# Design review: a two-helix minibinder against shikimate kinase

The residue to notice first at this site is a tyrosine on a target strand. It offers both an aromatic face and a polar hydroxyl, and greasy helices lie close by. The target is shikimate kinase from Hypocreomycetidae, possibly a single domain of it.

Target sequence: MPCFVYINGYPDIGKLTIAKELQQLLPSSKIYHNHLLIDPIDALVERSSPGYHEMRTVLRRHVLNEIATSEYTKDTTWIFTDARDASAAGEMGAKDYEAAARKRDVSLISIVLECEIEENIRRATNPARNQSISAKLTDETILRPILDKESIYRFGNVTELVLDVTKLSSEEAALRIEEHVDRLTACP

Starting binder, 66 residues: NDDDNEELEEEMEELFEEILDLLRQVIEIERSGDDSEAAAAEIDRLYKEAARVALERGEAYMKALQ

The two are predicted to dock like this:
């Protein structure tokens, strides 16, 4: 049974690596990589501009509408990654994914990844993760304040999994997520 | 695998530039002050096209990373 899996967590916690492992475990699943749209916006519009957040919001909603209404993806399980905090803007962004799931008439399964700050910093500065195909936040002086001051948005419902990945490999984390998804989607 | 990385980087650069061009056109219309229904429809079309490109080419790109 198809569903949406929403993996939320701080920058550089390993969300994409976990999503790739999870995709191999979930049949008929696809990953949406939101930085493909964020990075061009960052190049065109200053973050302090009021137009910046509008463009991000409009574009996200167009993508989610395509995912929610496309006949070609009707049976697709979508894996999303995001870094939404508990602010009003973060909540709005996270809730857009819930709205898309409702429009597609599938469950949104929220996964909140947690990691101890020093391990998150270690992952952010790991050379094996500095790949040329995506830009990642690798500057500790920028990342550490984010980890210290921002809470990650939680939907707070019974289907949400909060997963501490401090001591887990990406493969182990993906297996834990897959088990959780299978429990929630094993209907017939 | 170095050759695969170079091909992937080139594909990502092409995708980035395509999306950038679409979004730049949105900004140009907005800066022109044209608030006609035709301008609004063109902005909507440009956003839809950027979303479509990201979904279609992003999926192929993610498969190559597996």
């Amino acid at each position: 049974m198809p569903c949406f899996v929403y993996i939320n967590g701080y920058p550089d916690i390993g969300k994409l690596t976990i999503a790739k492992e999870l995709q191999q475990l979930l049949p008929s699943s696809k990953i949406y990589h939101n930085h493909l749209l964020i990075d061009p916006i960052d190049a065109l519009v200053e973050r302090s501009s009021p137009g910046y957040h509008e463009m991000r919001t409009v574009l996200r909603r167009h993508v989610l509408n395509e995912i929610a209404t496309s006949e070609y993806t009707k049976d697709t399980t979508w894996i999303f990654t995001d870094a939404r905090d508990a602010s009003a803007a973060g909540e709005m962004g996270a809730k857009d994914y819930e709205a898309a799931a409702r429009k597609r008439d599938v469950s949104l399964i929220s996964i909140v990844l947690e990691c101890e700050i020093e391990e998150n910093i270690r992952r952010a500065t790991n050379p094996a993760r500095n790949q040329s195909i995506s830009a990642k936040l690798t500057d500790e002086t920028i990342l550490r304040p984010i980890l210290d001051k921002e809470s990650i948005y939680r939907f707070g419902n019974v289907t949400e999994l909060v997963l501490d990945v401090t001591k887990l490999s990406s493969e182990e984390a993906a297996l834990r997520i897959e088990e959780h998804v299978d429990r929630l989607t094993a209907c017939p | 695998n170095d050759d695969d990385n170079e091909e992937l980087e080139e594909e990502m650069e092409e995708l980035f530039e395509e999306i950038l061009d679409l979004l730049r056109q949105v900004i140009e219309i907005e800066r022109s002050g044209d608030d006609s229904e035709a301008a609004a429809a063109e902005i909507d079309r440009l956003y839809k096209e950027a979303a479509r490109v990201a979904l279609e080419r992003g999926e192929a790109y993610m498969k190559a990373l597996q």

That tyrosine is the target's Tyr32. Around it lie Leu36, Pro40, Leu44, Met55, Leu59 and His62, with Lys30 on the same strand. In the starting design, binder helix 1 lays Leu20, Leu23, Val26 and Ile27 over Pro40, Leu44, Met55 and Leu59, while helix 2 brings Tyr47 to His62 and Leu55 to Tyr32. Every structure here is a model, and every verdict on binding is read from a computed prediction of the interface; nothing has been measured.

## Leu15→Asp and Leu23→Thr

Both edits fall on binder helix 1. Leu15 only grazes the target's Leu36, while Leu23 packs against Met55 and Leu59. With both changed, the design is a far poorer predicted binder, and the starting design remains the incumbent. The model no longer places the binder with confidence, so no new contacts can be read. A likely reason is that two greasy side chains give way to polar ones beside a greasy surface, though the pair can't be separated.

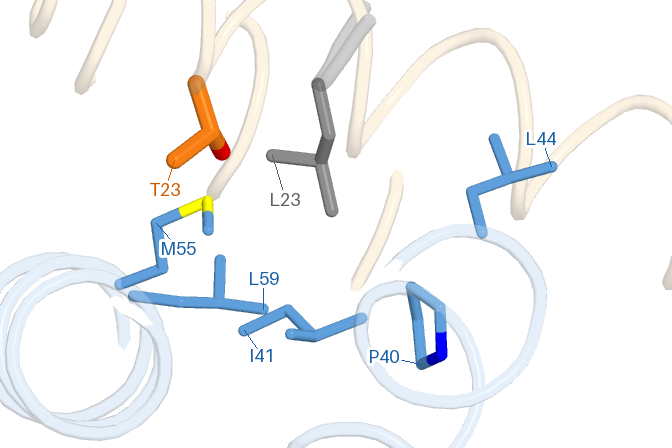
Leu23→Thr near the target's Pro40, Ile41, Leu44, Met55 and Leu59, with the old side chain gray, the new one orange and the target blue. Here and below, any dashes link polar atoms that lie close in one sampled model; some don't hold up in repeat predictions, and the text doesn't count them.

## Val26→Met

Val26, further along helix 1, packs on the target's Met55. This single edit swaps it for a longer greasy side chain. The result is a far poorer predicted binder, and the incumbent stands. Again the pose is lost. Polarity can't be the cause, since both residues are hydrophobic; the extra length may not fit against Met55.

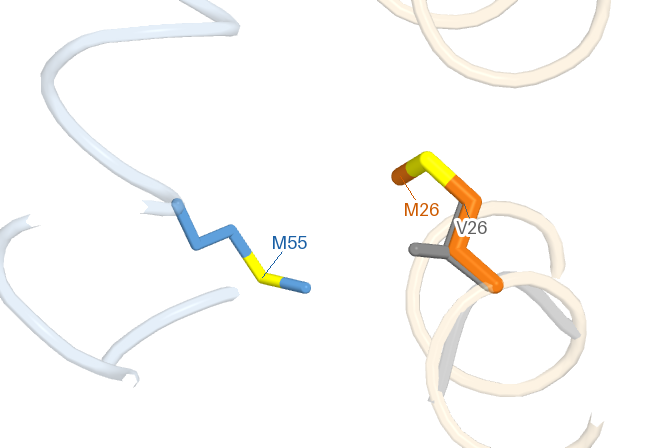
Val26→Met beside the target's Met55, with the variant laid onto the earlier design's pose.

## Glu59→Asp

Glu59 sits on binder helix 2 and makes only slight contact with the target's Lys30. The edit keeps the negative charge and shortens the side chain. This design is a better predicted binder and becomes the incumbent. Asp59 now packs on Lys30, and the binder's Arg52 gains contact with the target's Tyr72. The shorter acid probably settles better against the lysine's positive charge.

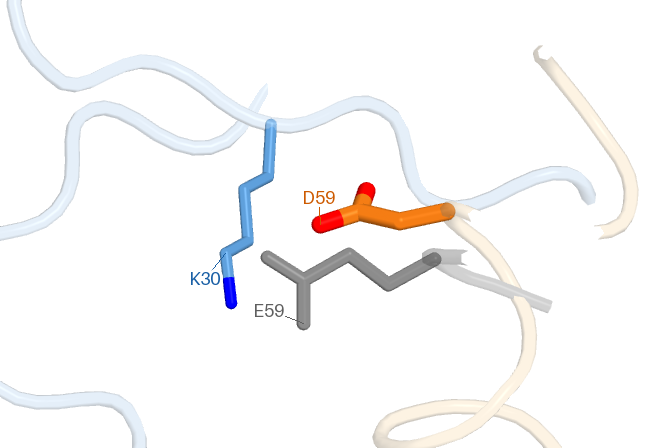
Glu59→Asp beside the target's Lys30.

## Lys48→Thr, Ala50→Trp, Arg52→Met and Glu56→Phe

Four edits land together on helix 2. Lys48 lightly touches the target's His62 and Glu66, Ala50 lightly touches Leu37 and Leu59, and Arg52 and Glu56 both pack on Tyr72. As a set they make a far poorer predicted binder, so the incumbent is kept. No reliable pose remains to compare. Trp is far bulkier than Ala and may not fit at position 50, but nothing here isolates it from the other three edits.

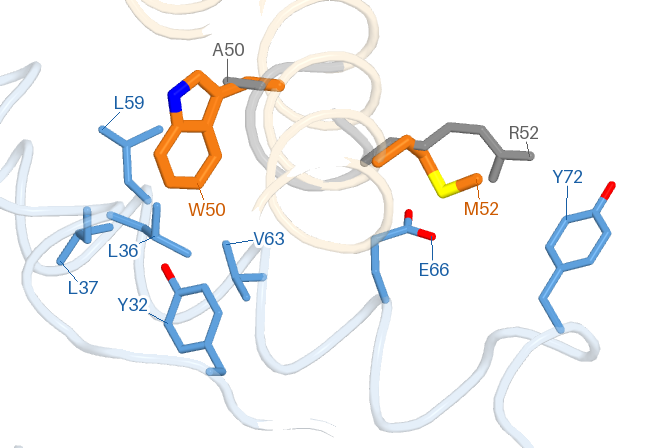
Ala50→Trp and Arg52→Met near the target's Tyr32, Leu36, Leu37, Leu59, Val63, Glu66 and Tyr72.

## Val26→Lys and Tyr47→Leu

Val26 packs on the target's Met55, and Tyr47 on helix 2 covers Met55, Val58, Leu59 and His62. Changing both gives a far poorer predicted binder; the incumbent does not move. The binding pose becomes uncertain once more. Lysine would set a charge against greasy Met55 while leucine gives up an aromatic ring, and either loss could matter.

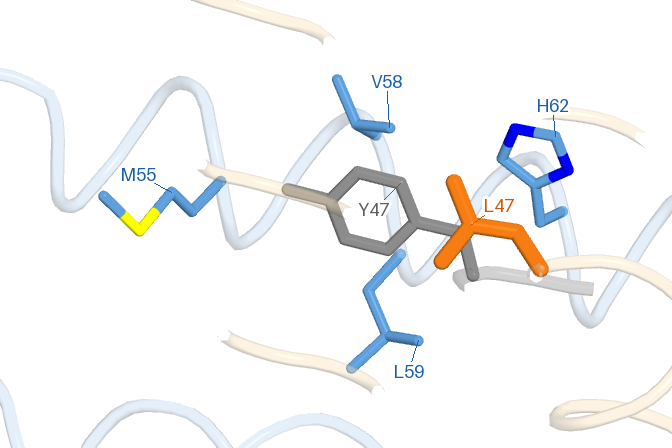
Tyr47→Leu near the target's Met55, Val58, Leu59 and His62.

## Phe16→Asn and Arg24→Ala

Both edits trim helix 1. Phe16 packs on the target's Asp39 and Pro40, and Arg24 packs on Leu44. The trimmed design is a better predicted binder and takes over as the incumbent. Asn16 and Ala24 keep only light contact with Pro40 and Leu44. Elsewhere, the binder's Leu23 trades Leu59 for Leu44, Arg52 lets go of Tyr72, and Arg57 forms a salt bridge with Asp39 and a hydrogen bond to the backbone of Leu36. Those new polar contacts may repay the lost packing, though the gain belongs to the pair.

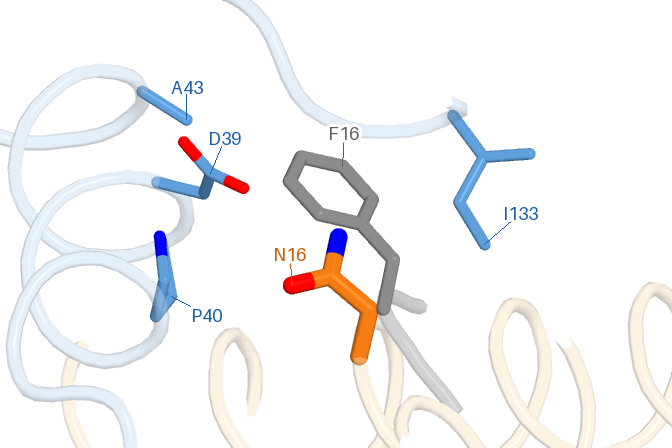
Phe16→Asn near the target's Asp39, Pro40, Ala43 and Ile133.

## Asn16→Phe and Tyr47→Leu

One edit restores the phenylalanine at position 16, where Asn16 merely brushes the target's Pro40. The other removes Tyr47, which now packs on Val58, Leu59 and His62. The combination is a far poorer predicted binder, and the incumbent holds. Phe16 does regain Asp39 and Pro40, but Leu47 loses Val58, and the binder's Leu23 shifts from Leu44 and Met55 to Leu59. Arg57 also loses its bond to the backbone of Leu36. Leucine, smaller and not aromatic, probably can't cover what tyrosine covered.

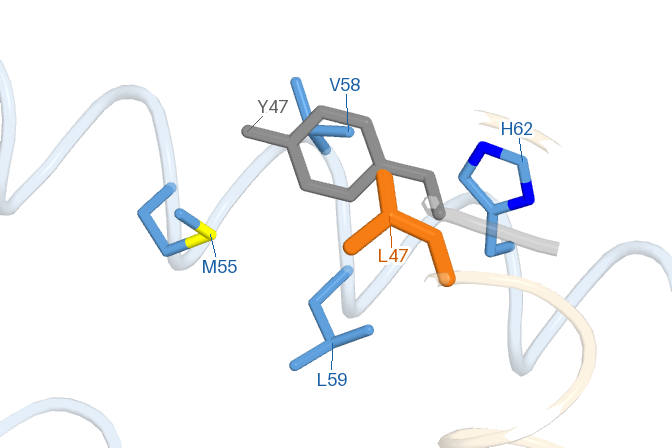
Tyr47→Leu near the target's Met55, Val58, Leu59 and His62.

## Leu23→Met, Ala54→Asp, Gly58→Val and Asp59→Glu

In the incumbent, Leu23 packs on the target's Leu44 and Met55, Ala54 skims Tyr32, Leu37 and Val63, Gly58 skims Leu36, and Asp59 holds a salt bridge with Lys30. With all four edits in place, the design is a poorer predicted binder and is not carried forward. Yet Met23 keeps its contacts, Asp54 hydrogen-bonds to Tyr32, Val58 packs on Tyr32 and Leu36, and Glu59 keeps the salt bridge. The binder's Arg57 does lose its salt bridge with Asp39, but the contacts as a whole don't explain the drop.

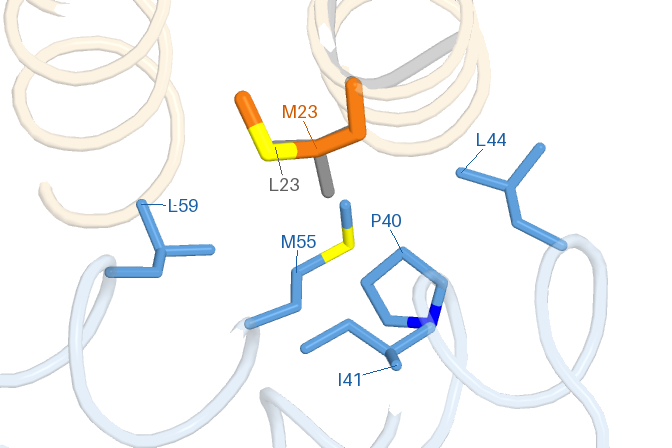
Leu23→Met near the target's Pro40, Ile41, Leu44, Met55 and Leu59.

## Lys48→Thr

Lys48 packs on the target's His62 from helix 2, and here it changes alone. The design is about as good a predicted binder as the incumbent, which stays in place. Thr48 only skims His62 and Glu66. Meanwhile the binder's Asp44 gains a hydrogen bond to His62 and Arg52 packs on Glu66, which may make up for the lost lysine.

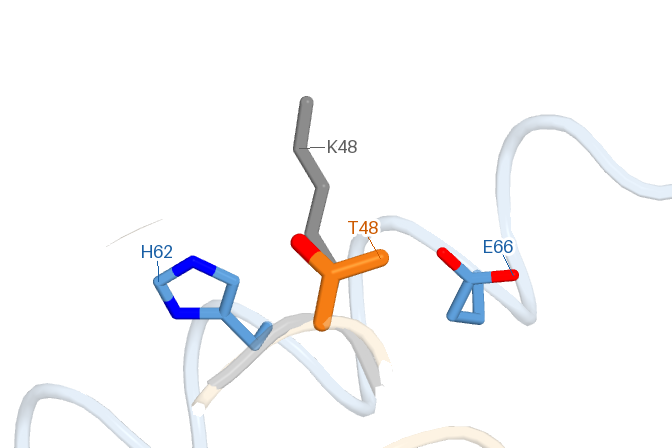
Lys48→Thr near the target's His62 and Glu66.

## Met12→Lys

Near the start of helix 1, Met12 lightly touches the target's Ile133. Replacing it with lysine, with no other edit, yields a far poorer predicted binder; the incumbent is unchanged. Lys12 now sits lightly by Asp39. Away from the edit, the binder's Leu20 loses Pro40, and Arg57 loses both Asp39 and the backbone of Leu36. The positive lysine may compete with Arg57 for Asp39, but that alone hardly accounts for so large a drop.

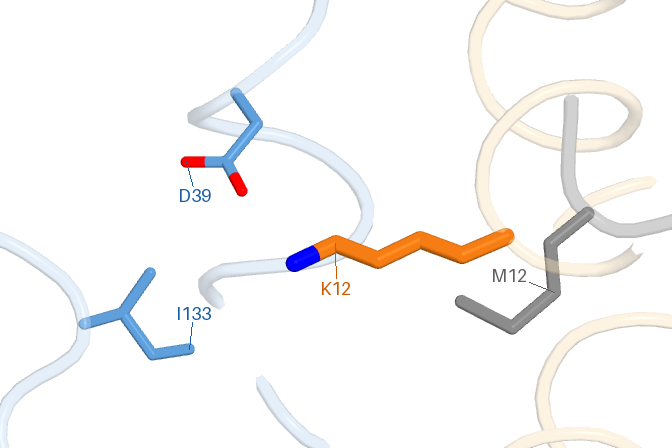
Met12→Lys near the target's Asp39 and Ile133.

## Ala24→Arg, Ala54→Asn, Gly58→Ala and Met62→Asn

Ala24 and Gly58 have only slight contact with the target, at Leu44 and Leu36. Ala54 skims Tyr32, Leu37 and Val63, while Met62 packs on Leu16, Lys20 and Ile31. Together the four edits give a better predicted binder, which becomes the incumbent. Arg24 packs on Leu44 again, and Ala58 on Tyr32. Asn54 hydrogen-bonds to Tyr32 and to the backbone of Leu36, and Asn62 bonds to the backbone of Ile31 and packs on Lys30. The binder's Arg57 loses its polar contacts with Asp39 and Leu36. The new asparagine bonds plausibly outweigh that, but the credit is shared.

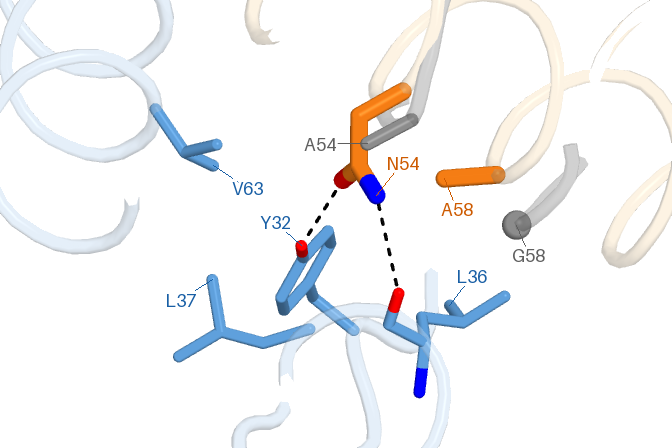
Ala54→Asn and Gly58→Ala near the target's Tyr32, Leu36, Leu37 and Val63.

## Leu20→Pro, Arg52→Met, Asn54→Arg and Asp59→Phe

Leu20 packs on the target's Pro40 and Leu44, and Arg52 on Glu66. Asn54 bonds to Tyr32 and the backbone of Leu36, and Asp59 pairs with Lys30. Replacing all four makes a far poorer predicted binder, and the incumbent remains. No trustworthy pose survives. Proline within a helix tends to break it, which may be enough, though three useful polar contacts are also at stake.

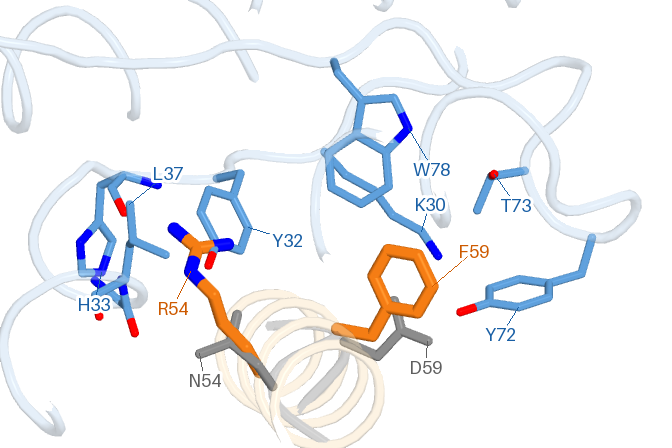
Asn54→Arg and Asp59→Phe near the target's Lys30, Tyr32, Leu36 and Leu37, with the variant laid onto the earlier design's pose.

## Tyr61→Asn

Tyr61, late in helix 2, packs on the target's Ile31 and His33. Changed on its own, it leaves a predicted binder level with the incumbent, which is retained. Asn61 hydrogen-bonds to His33 and packs on Leu36, and the binder's Asn62 gains a bond to the target's Gln23. Polar contacts seem to stand in for the lost aromatic packing.

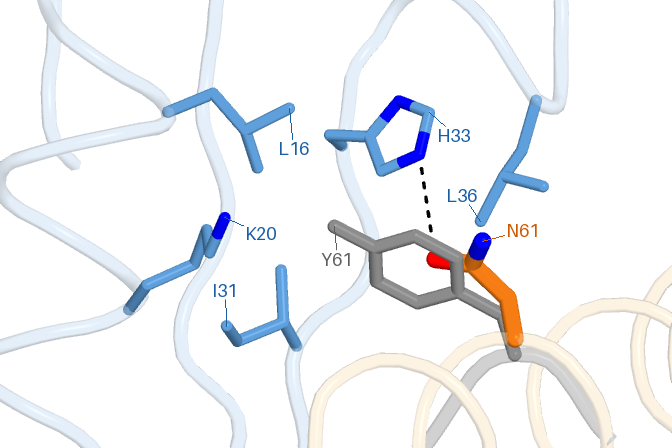
Tyr61→Asn near the target's Leu16, Lys20, Ile31, His33 and Leu36.

## Lys48→Arg and Ala58→Gly

Lys48 packs on the target's His62, and Ala58 on Tyr32. With both edits the design is neither better nor poorer to any clear degree, so the incumbent stays. Arg48 still packs on His62, while Gly58 gives up Tyr32 and only grazes Leu36. Arginine keeps the lysine's positive charge and length, which probably explains the easy swap there.

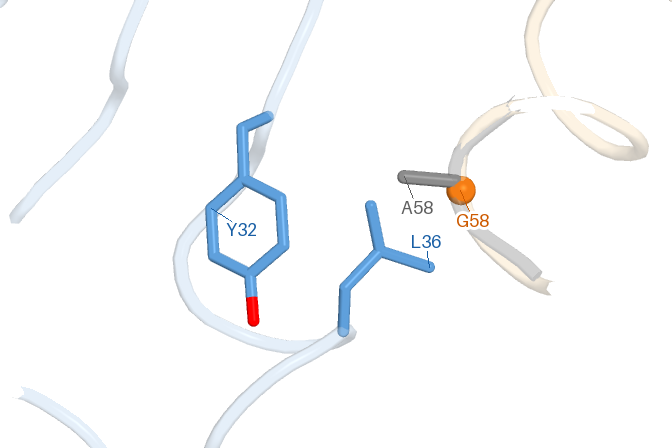
Ala58→Gly near the target's Tyr32 and Leu36.

## Tyr47→Phe, Leu55→Ala, Arg57→Asn and Asn62→Phe

Tyr47 packs on the target's Met55, Val58, Leu59 and His62, and Leu55 on Tyr32, Val63, Glu66 and Ile67. Arg57 grazes Leu36, and Asn62 bonds to the backbone of Ile31. The fourfold edit is a far poorer predicted binder and is set aside. The model loses its confident placement. Alanine is too small to fill leucine's place at position 55, a likely contributor, but the edits can't be told apart.

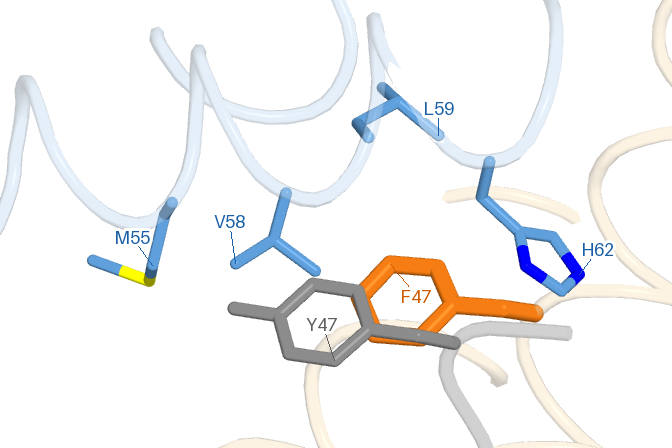
Tyr47→Phe near the target's Met55, Val58, Leu59 and His62.

## The final design

The best design is the incumbent that arrived with Asn54, Ala58 and Asn62. It also carries Asn16 and Asp59, and has the original Arg24 back. It is a far better predicted binder than the starting design.

Final sequence: NDDDNEELEEEMEELNEEILDLLRQVIEIERSGDDSEAAAAEIDRLYKEAARVNLERADAYNKALQ

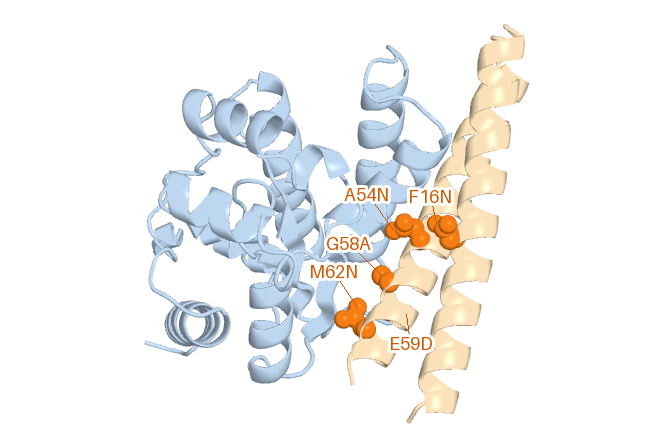
The whole final complex, target pale blue and binder pale orange, with side chains that differ from the start as orange spheres.

## What this target wants from a binder

The predictions favor a greasy helix 1 against the target's Pro40, Leu44 and Met55, carried by Leu20, Leu23, Val26 and Ile27. Val26 looks strict: methionine alone is predicted to do great harm. Met12 should not become lysine, despite its slight contact. Position 16 doesn't appear to need a large aromatic.

On helix 2, keep Tyr47 over Met55, Val58, Leu59 and His62, and Leu55 beside Tyr32 and Val63. Every design that changes either is far poorer, though always with other edits alongside. Position 59 wants an acid for Lys30, with aspartate favored over glutamate. Asparagine at 54 and 62 suits Tyr32 and the strand's backbone, on the evidence of one shared gain. Positions 48 and 61 tolerate change, and 58 seems content with alanine or glycine.

Avoid polar or charged replacements in the greasy helix 1 core, proline within that helix, and broad sets of edits that disturb several contacts at once.